Antibody Fv variants against a GIY-YIG domain-containing protein

The target is a bacterial GIY-YIG domain-containing protein: MFKTQHQYYLYIISNKHNSTLYIGVTNDLERRMFEHKNKLVEGFSSKYGLDKLIYFEIYQYVNDAIKREKNMKKWKRQWKINLVEKDNPNWEDLSKDWTWSVN

The starting Fv, with heavy and light chains each numbered sequentially: VH: QVQLVQSGAEVKKPGASVKVSCKASGYIFTRFGINWMRQAPGQGLEWMGWIKARNGRTTYADKFQGRVTFTLDTSISTAYMELSRLRSDDTAVYYCARSVLTSMPLDYWGQGTLVTVSS VL: DVVMTQSPLSLPVTLGQPASISCRSSQSLDLDGGNEELHWYLQKPGQSPQLLIYLTDFRSSGVPDRFSGSGSGTDFTLKISRVEAEDVGVYYCMQNSYNPYTFGQGTKLEIK

Modelled complex:
């Protein structure tokens, strides 16, 4: 479990074909990805099947994560793609091996 | 509390190799990258490259390509840097540091490992 | 390689006075319209570097608000509004917009 310096996540998810991107902020990335993958988050992401985690950043302060989110939502799509592909050129699901089910 | 603990100081002769370890704790090791830097005595910092703990992919700075190898043992949350064909100008403190992604900063650093290369 | 040039290289400052450190890159770090990957580190005497400011202007955990970062493109600045004794050390800027990642030469801040 992480301490105060890793409380907030800015993340990007996509659909299977990487045609639609969604940017979000959460204080619990594992729970949020579980919710996305089970369509427990109402709205845009569930409507378009967005559940592949392709990028994330960690922030100590929620207002910094929100500032980053608002800035990135104004970016051209290609700029978001460039950011993702710098670290994840194959668009892998960074959460594919996460364990969140109860045995 | 995130912590990176490096192996102890080493004294080597020219032509030898050195392997420095960096043991991580306080976080999920496979979700982060490890970067390696060095700092010659009285000098600035120099980036050597990174390894992604998720998949073992590496990038080496061109200056070190062919002489440096980064490896992992994920079962003990440990990264390794091996530098071969040592020269006297490889004398430096070697650091590991964590990053979330290659585009993010180095948020936690190991304590450093002095490697001295002398005849 | 992107060369990061810091100015000044030596910065003696009176306690309580402001300090300003410049970092200039040989190529624009603005690859995607405002995503400059420029970070600041402090290496206190005898210690490992520690993160101060990341992505130009975000403060790392525990960093006092007297530290601030600004800049874009090729020109970046770290400011300390009131220097304290604990601020002594060598300050490095670092870019990771381009491979290889590169550091500035360092700025040694001292109390005079």
């Amino acid at each position: 479990m992480f301490k105060t310096q890793h409380q907030y996540y800015l993340y990007i998810i996509s659909n299977k074909h990487n045609s639609t991107l969604y940017i979000g902020v959460t204080n619990d990335l594992e729970r949020r990805m579980f919710e996305h993958k089970n369509k427990l988050v109402e709205g845009f992401s569930s409507k378009y099947g967005l559940d592949k985690l392709i990028y994330f950043e960690i922030y100590q302060y929620v207002n910094d994560a929100i500032k980053r989110e608002k800035n990135m939502k104004k970016w051209k799509r290609q700029w978001k793609i460039n950011l993702v592909e710098k670290d994840n050129p194959n668009w892998e699901d960074l959460s594919k091996d996460w364990t969140w089910s109860v045995n | 509390q995130v912590q990176l603990v490096q192996s102890g100081a080493e004294v080597k002769k020219p032509g030898a190799s050195v392997k420095v370890s960096c043991k991580a704790s306080g976080y999920i090791f496979t979700r982060f990258g490890i970067n390696w830097m060095r700092q010659a005595p009285g000098q600035g910092l120099e980036w050597m490259g990174w390894i992604k703990a998720r998949n073992g992919r590496t990038t080496y700075a061109d200056k070190f390509q062919g002489r440096v190898t980064f490896t992992l043992d994920t079962s003990i949350s440990t990264a390794y840097m091996e530098l071969s064909r040592l020269r006297s100008d490889d004398t430096a403190v070697y650091y590991c540091a964590r990053s979330v992604l290659t585009s993010m900063p180095l948020d936690y650093w190991g304590q450093g490992t002095l490697v001295t290369v002398s005849s | 390689d992107v060369v990061m040039t810091q100015s000044p290289l030596s910065l003696p400052v009176t306690l309580g006075q402001p300090a300003s450190i410049s970092c200039r890159s040989s190529q624009s770090l603005d690859l995607d319209g405002g995503n400059e990957e420029l970070h600041w580190y402090l290496q206190k005497p005898g210690q490992s570097p520690q993160l101060l400011i990341y992505l130009t202007d975000f403060r790392s955990s525990g960093v006092p608000d007297r530290f601030s970062g600004s800049g874009s493109g090729t020109d970046f600045t770290l400011k300390i509004s009131r220097v304290e004794a604990e601020d002594v050390g060598v300050y490095y800027c670092m870019q990771n917009s381009y491979n290889p990642y590169t550091f500035g030469q360092g700025t040694k801040l001292e109390i005079k």

All structures and effects described here are predicted, and none rests on a measurement.

Step 1. Problem: What do heavy R31Y in CDR-H1 and light S61M in CDR-L2 do to the starting template? Solution: Predicted binding is greatly reduced, and both are discarded. In the template, heavy R31 forms a salt bridge with target E30 and lies against target W98, while light S61 touches target Q60. The variant cannot be placed reliably on the target, so its contacts offer no explanation.

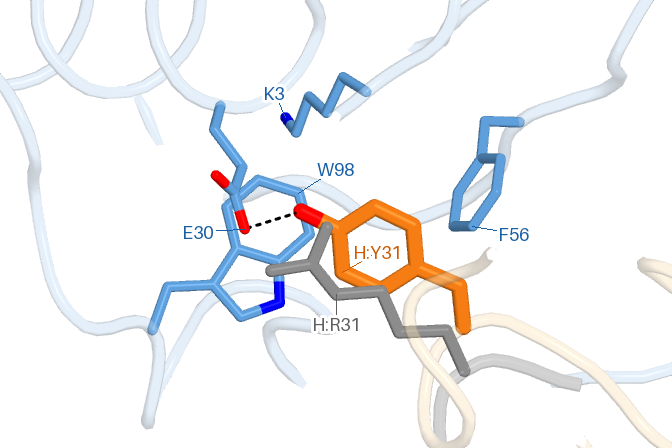
Heavy R31Y, with the old side chain in gray, the new one in orange and target K3, E30, F56 and W98 in blue. These views use one predicted model apiece and draw its polar contacts as dashes; the text follows the consensus of the predictions, so the two can differ.

Step 2. Problem: How does heavy R31K fare together with light E37W in CDR-L1? Solution: The pair is inferior by the score, so the template stands. Lysine keeps the charge that faces target E30, but tryptophan cannot reproduce the salt bridge from light E37 to target K86. That loss may matter, although the modelled complex is too uncertain to tell.

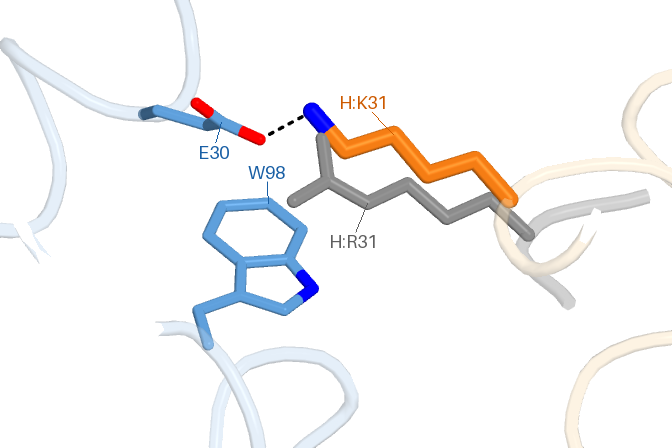
Heavy R31K beside target E30 and W98.

Step 3. Problem: What follows from light D57E in CDR-L2? Solution: Predicted binding is improved, and the variant becomes the template. Both acids form a salt bridge with target K67. Glutamate is one methylene longer, which may let the charges meet in a more relaxed geometry.

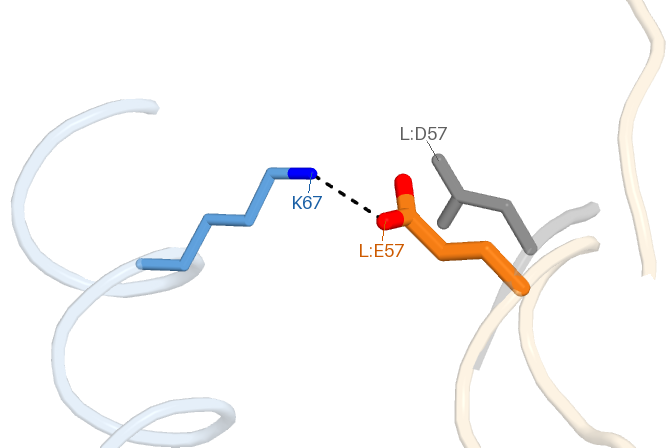
Light D57E with target K67.

Step 4. Problem: What is the effect of light L55N, also in CDR-L2? Solution: It is predicted to be strongly deleterious and is dropped. Leucine only grazes target E57, Y59 and R68, and asparagine grazes Y59 alone. Heavy T102 and S103 actually gain contacts, so the contact changes do not account for so large a penalty.

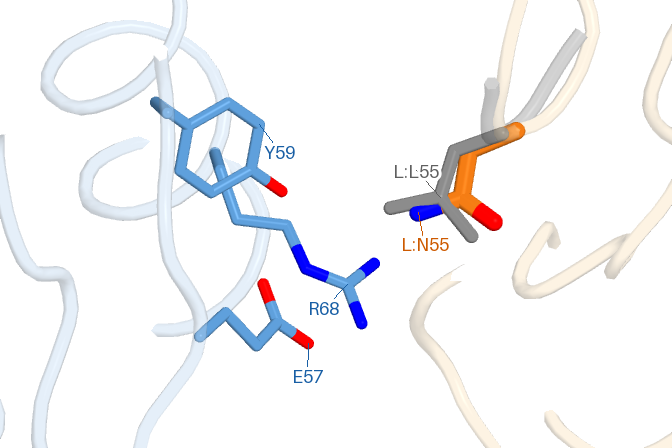
Light L55N near target E57, Y59 and R68.

Step 5. Problem: What happens when heavy R31W is combined with light S60F in CDR-L2? Solution: The variant is superior by the score, and both replacements are kept. Heavy W31 gives up the salt bridge but still rests against target E30 and W98, and also reaches Y9, L29 and F56. Light F60 lies against target Q60, which serine hardly reaches, while light S61 loses a hydrogen bond to that residue. Burying more nonpolar surface probably outweighs the lost polar bonds, though neither replacement can be credited alone.

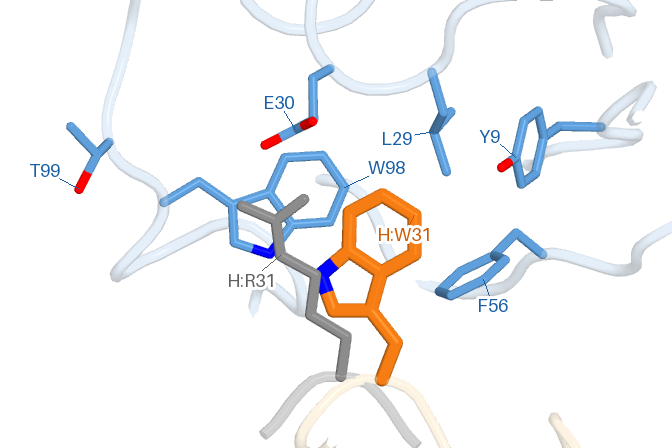
Heavy R31W among target Y9, L29, E30, F56 and W98.

Step 6. Problem: How does the template respond to heavy S103F in CDR-H3? Solution: Predicted binding is sharply reduced, so serine stays. Its hydrogen bond to target Y55 gives way to ring packing against target Y55, L83 and K86. Meanwhile, light F58 loses contact with target K67, and light N96 loses its backbone hydrogen bond to target K86. The bulky ring seems to disturb the fit of the light chain.

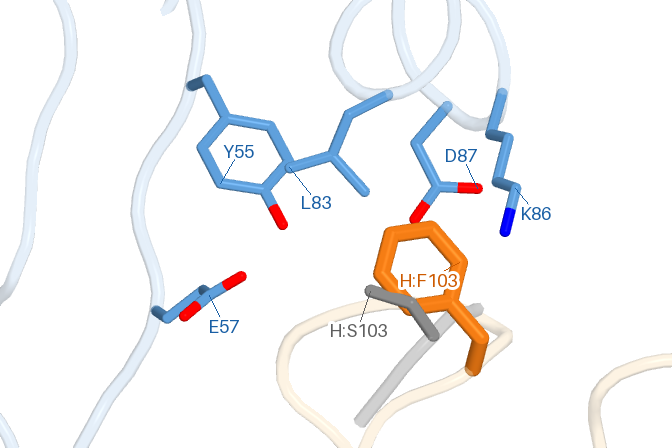
Heavy S103F with target Y55, L83 and K86.

Step 7. Problem: What does light F58K do in CDR-L2? Solution: It is far inferior by the score and is set aside. Phenylalanine covers target Y59, D64 and K67. Lysine still touches Y59 and forms a salt bridge with D64, but it leaves K67, which also loses its bridge to light E57. A positive charge so near target K67 may upset that pairing, and a new hydrogen bond from heavy S103 to target K86 evidently fails to compensate.

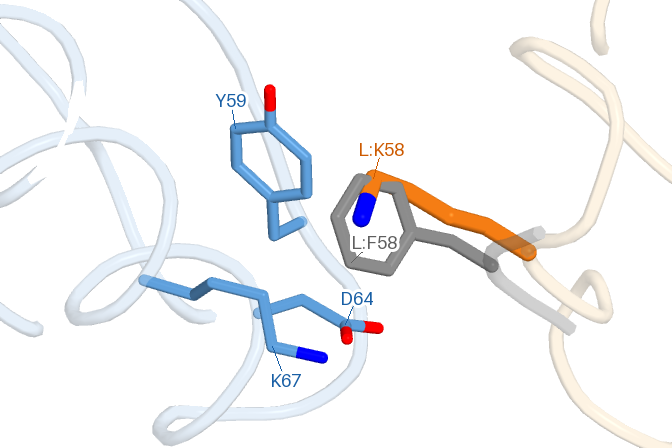
Light F58K beside target Y59, D64 and K67.

Step 8. Problem: What comes of heavy K52N in CDR-H2 with light S97D in CDR-L3? Solution: Predicted binding is essentially unchanged, and the template is retained. Heavy K52 has a salt bridge to target D87 and a hydrogen bond to its backbone, whereas asparagine makes no lasting contact. Light position 97 only brushes target K86 with either residue, and heavy R54 ends up near the like charge of target K96. The bonds of heavy K52 appear dispensable in this combination.

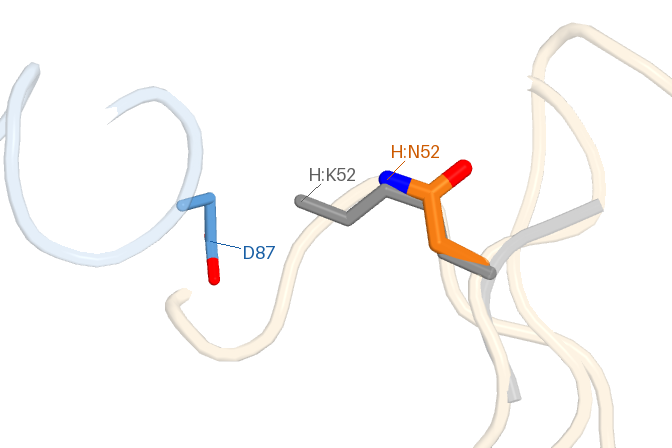
Heavy K52N with target D87.

Step 9. Problem: How does heavy S103D compare with the template? Solution: The replacement is predicted to be highly deleterious and is not kept. Aspartate trades the hydrogen bond to target Y55 for a salt bridge with target K86, while light E37 loses its own bridge to that lysine. The acids may compete for one partner, leaving little return for stripping water from another charge.

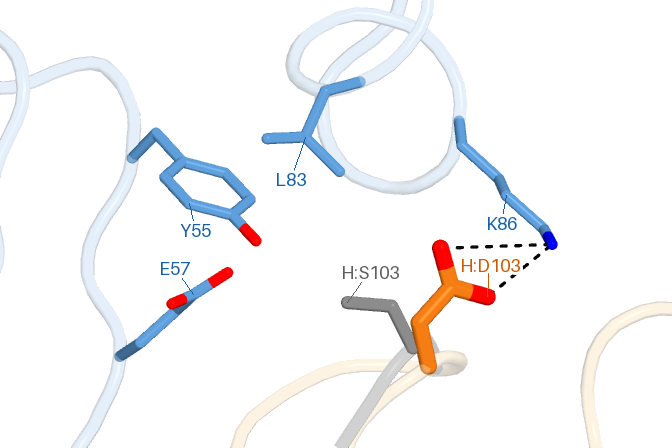
Heavy S103D near target Y55, E57, L83 and K86.

Step 10. Problem: What results from heavy R54Q in CDR-H2 plus light S97R? Solution: The pair is predicted to be roughly neutral and is not adopted. Heavy R54 forms a salt bridge with target E92 and leans on L94, whereas glutamine only skims target D93 and L94. Light R97, like serine, scarcely reaches target K86. The bridge from heavy K52 to target D87 and the contact of light F58 with target K67 also disappear, and it is unclear why these losses cost so little.

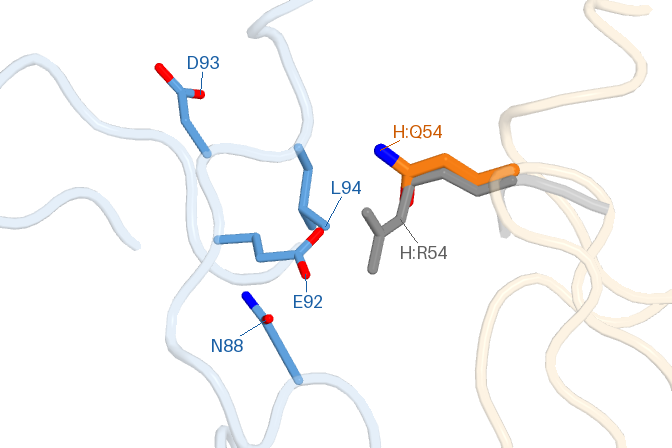
Heavy R54Q with target N88, E92, D93 and L94.

Step 11. Problem: What is the effect of light D32G in CDR-L1? Solution: Predicted binding is greatly improved, giving a new template. Aspartate sits against target W75 and W79, which glycine hardly touches. However, backbone hydrogen bonds appear from light G33 to target W75 and from light S97 to target K86. Glycine may let the loop settle closer while removing a charge from an aromatic surface.

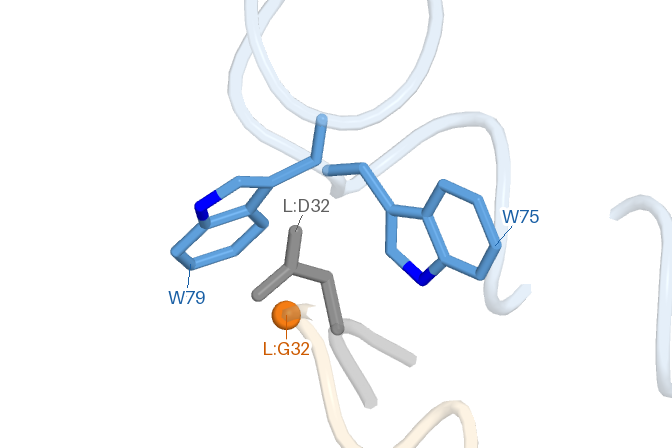
Light D32G beside target W75 and W79.

Step 12. Problem: How does light S97I fare? Solution: It is inferior by the score, and serine remains. The backbone hydrogen bond to target K86 shrinks to a glancing contact, and light N35 loses both its hydrogen bond to target R68 and its packing against target W75. The branched side chain may shift the neighbouring light-chain loops.

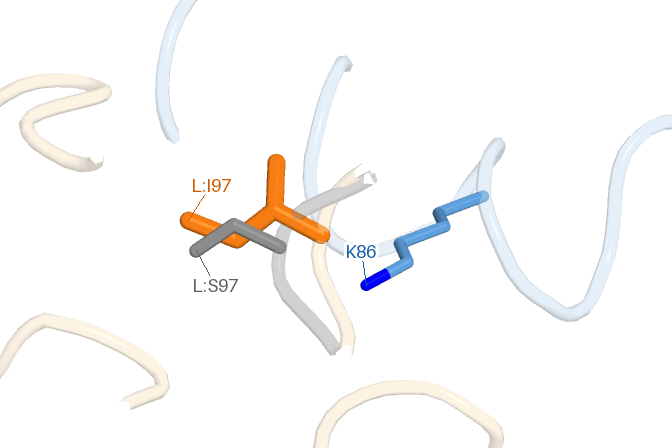
Light S97I with target K86.

Step 13. Problem: What does heavy L101N do in CDR-H3? Solution: It is predicted to be beneficial and joins the template. Leucine lies against target Y55, F56 and D87. Asparagine still touches Y55 and D87, and adds hydrogen bonds to Y55 and the F56 backbone. Heavy T102 gains hydrogen bonds to target K86 and heavy R54 packs against target E92, while heavy K52 and light S97 lose hydrogen bonds. The rearranged polar network plausibly supplies the gain.

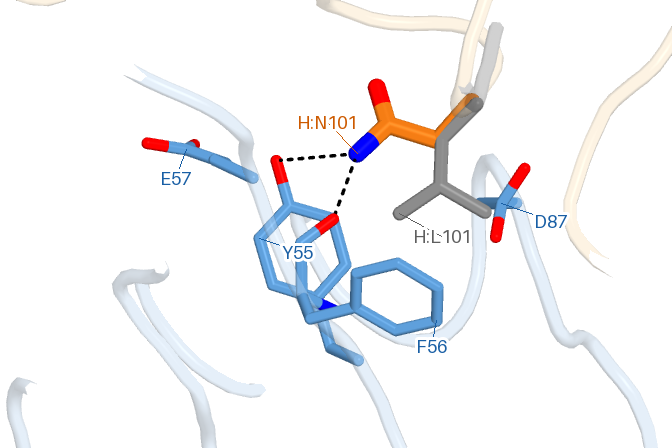
Heavy L101N among target Y55, F56, E57 and D87.

Step 14. Problem: What follows from heavy W31F? Solution: Predicted binding is about unchanged, and the template keeps tryptophan. The smaller ring no longer reaches target Y9 or L29 but still meets E30, F56 and W98, which suggests that these form the more important part of the patch.

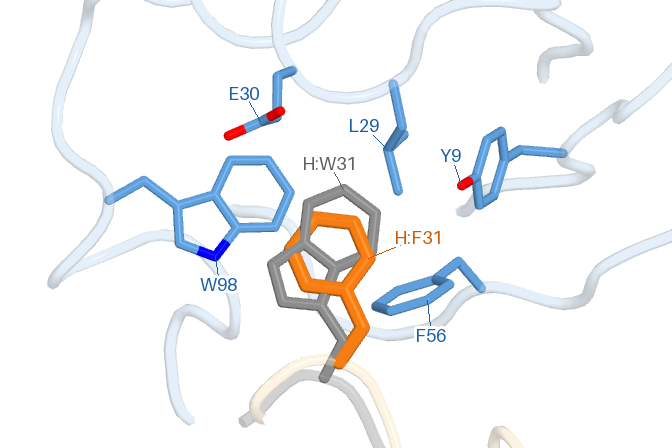
Heavy W31F with target Y9, L29, E30, F56 and W98.

Step 15. Problem: How does the template respond to heavy N101M? Solution: The two are about level by the score, so asparagine stays. Methionine packs against target Y55, F56 and D87 without asparagine's hydrogen bonds. Heavy T102 exchanges its bonds to target K86 for one to D87, light S97 regains its backbone bond to target K86, and heavy R54 loses packing against target E92. Flexible packing and these alternative bonds may offset the losses.

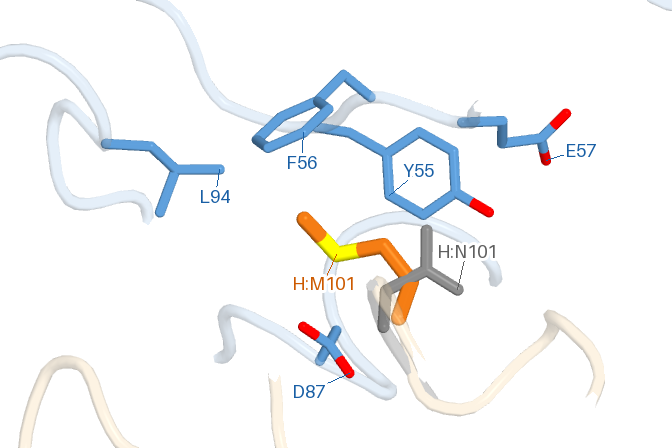
Heavy N101M near target Y55, F56, E57, D87 and L94.

The best design overall carries heavy R31W and L101N with light D32G, D57E and S60F. It is far superior to the start by the score, and its interface is predicted with confidence.

Its sequence: VH: QVQLVQSGAEVKKPGASVKVSCKASGYIFTWFGINWMRQAPGQGLEWMGWIKARNGRTTYADKFQGRVTFTLDTSISTAYMELSRLRSDDTAVYYCARSVNTSMPLDYWGQGTLVTVSS VL: DVVMTQSPLSLPVTLGQPASISCRSSQSLDLGGGNEELHWYLQKPGQSPQLLIYLTEFRFSGVPDRFSGSGSGTDFTLKISRVEAEDVGVYYCMQNSYNPYTFGQGTKLEIK

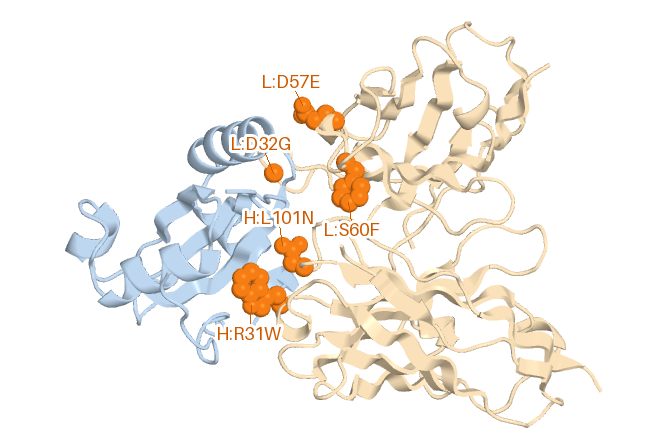
The final complex, with the target in pale blue, the binder in pale orange and side chains that differ from the start as orange spheres.

On the heavy chain, the predictions favor tryptophan or phenylalanine at 31, against target E30, F56 and W98. Tyrosine there fares poorly, but is seen only alongside light S61M. Heavy F32, V100 and M104 cover the target strand from F56 to Y59. Asparagine or methionine suits heavy 101 beside target Y55, while heavy T102 hydrogen-bonds to target K86 and D87. The salt bridges of heavy K52 and R54 seem less important.

On the light chain, the predictions favor glycine at 32 near target W75 and W79, and glutamate at 57 opposite target K67. Light Y54, L55 and F58 cover target Y59, and light F60, tested only with heavy R31W, meets target Q60. Light N35 hydrogen-bonds to target R68, while light E37 and the backbone of light N96 hold target K86.

The predictions disfavor a bulky ring or an acid in place of heavy S103, and asparagine at 55, lysine at 58 or isoleucine at 97 in the light chain. In these models, a new salt bridge is a poor trade when it comes with the loss of an existing one to target K67 or K86.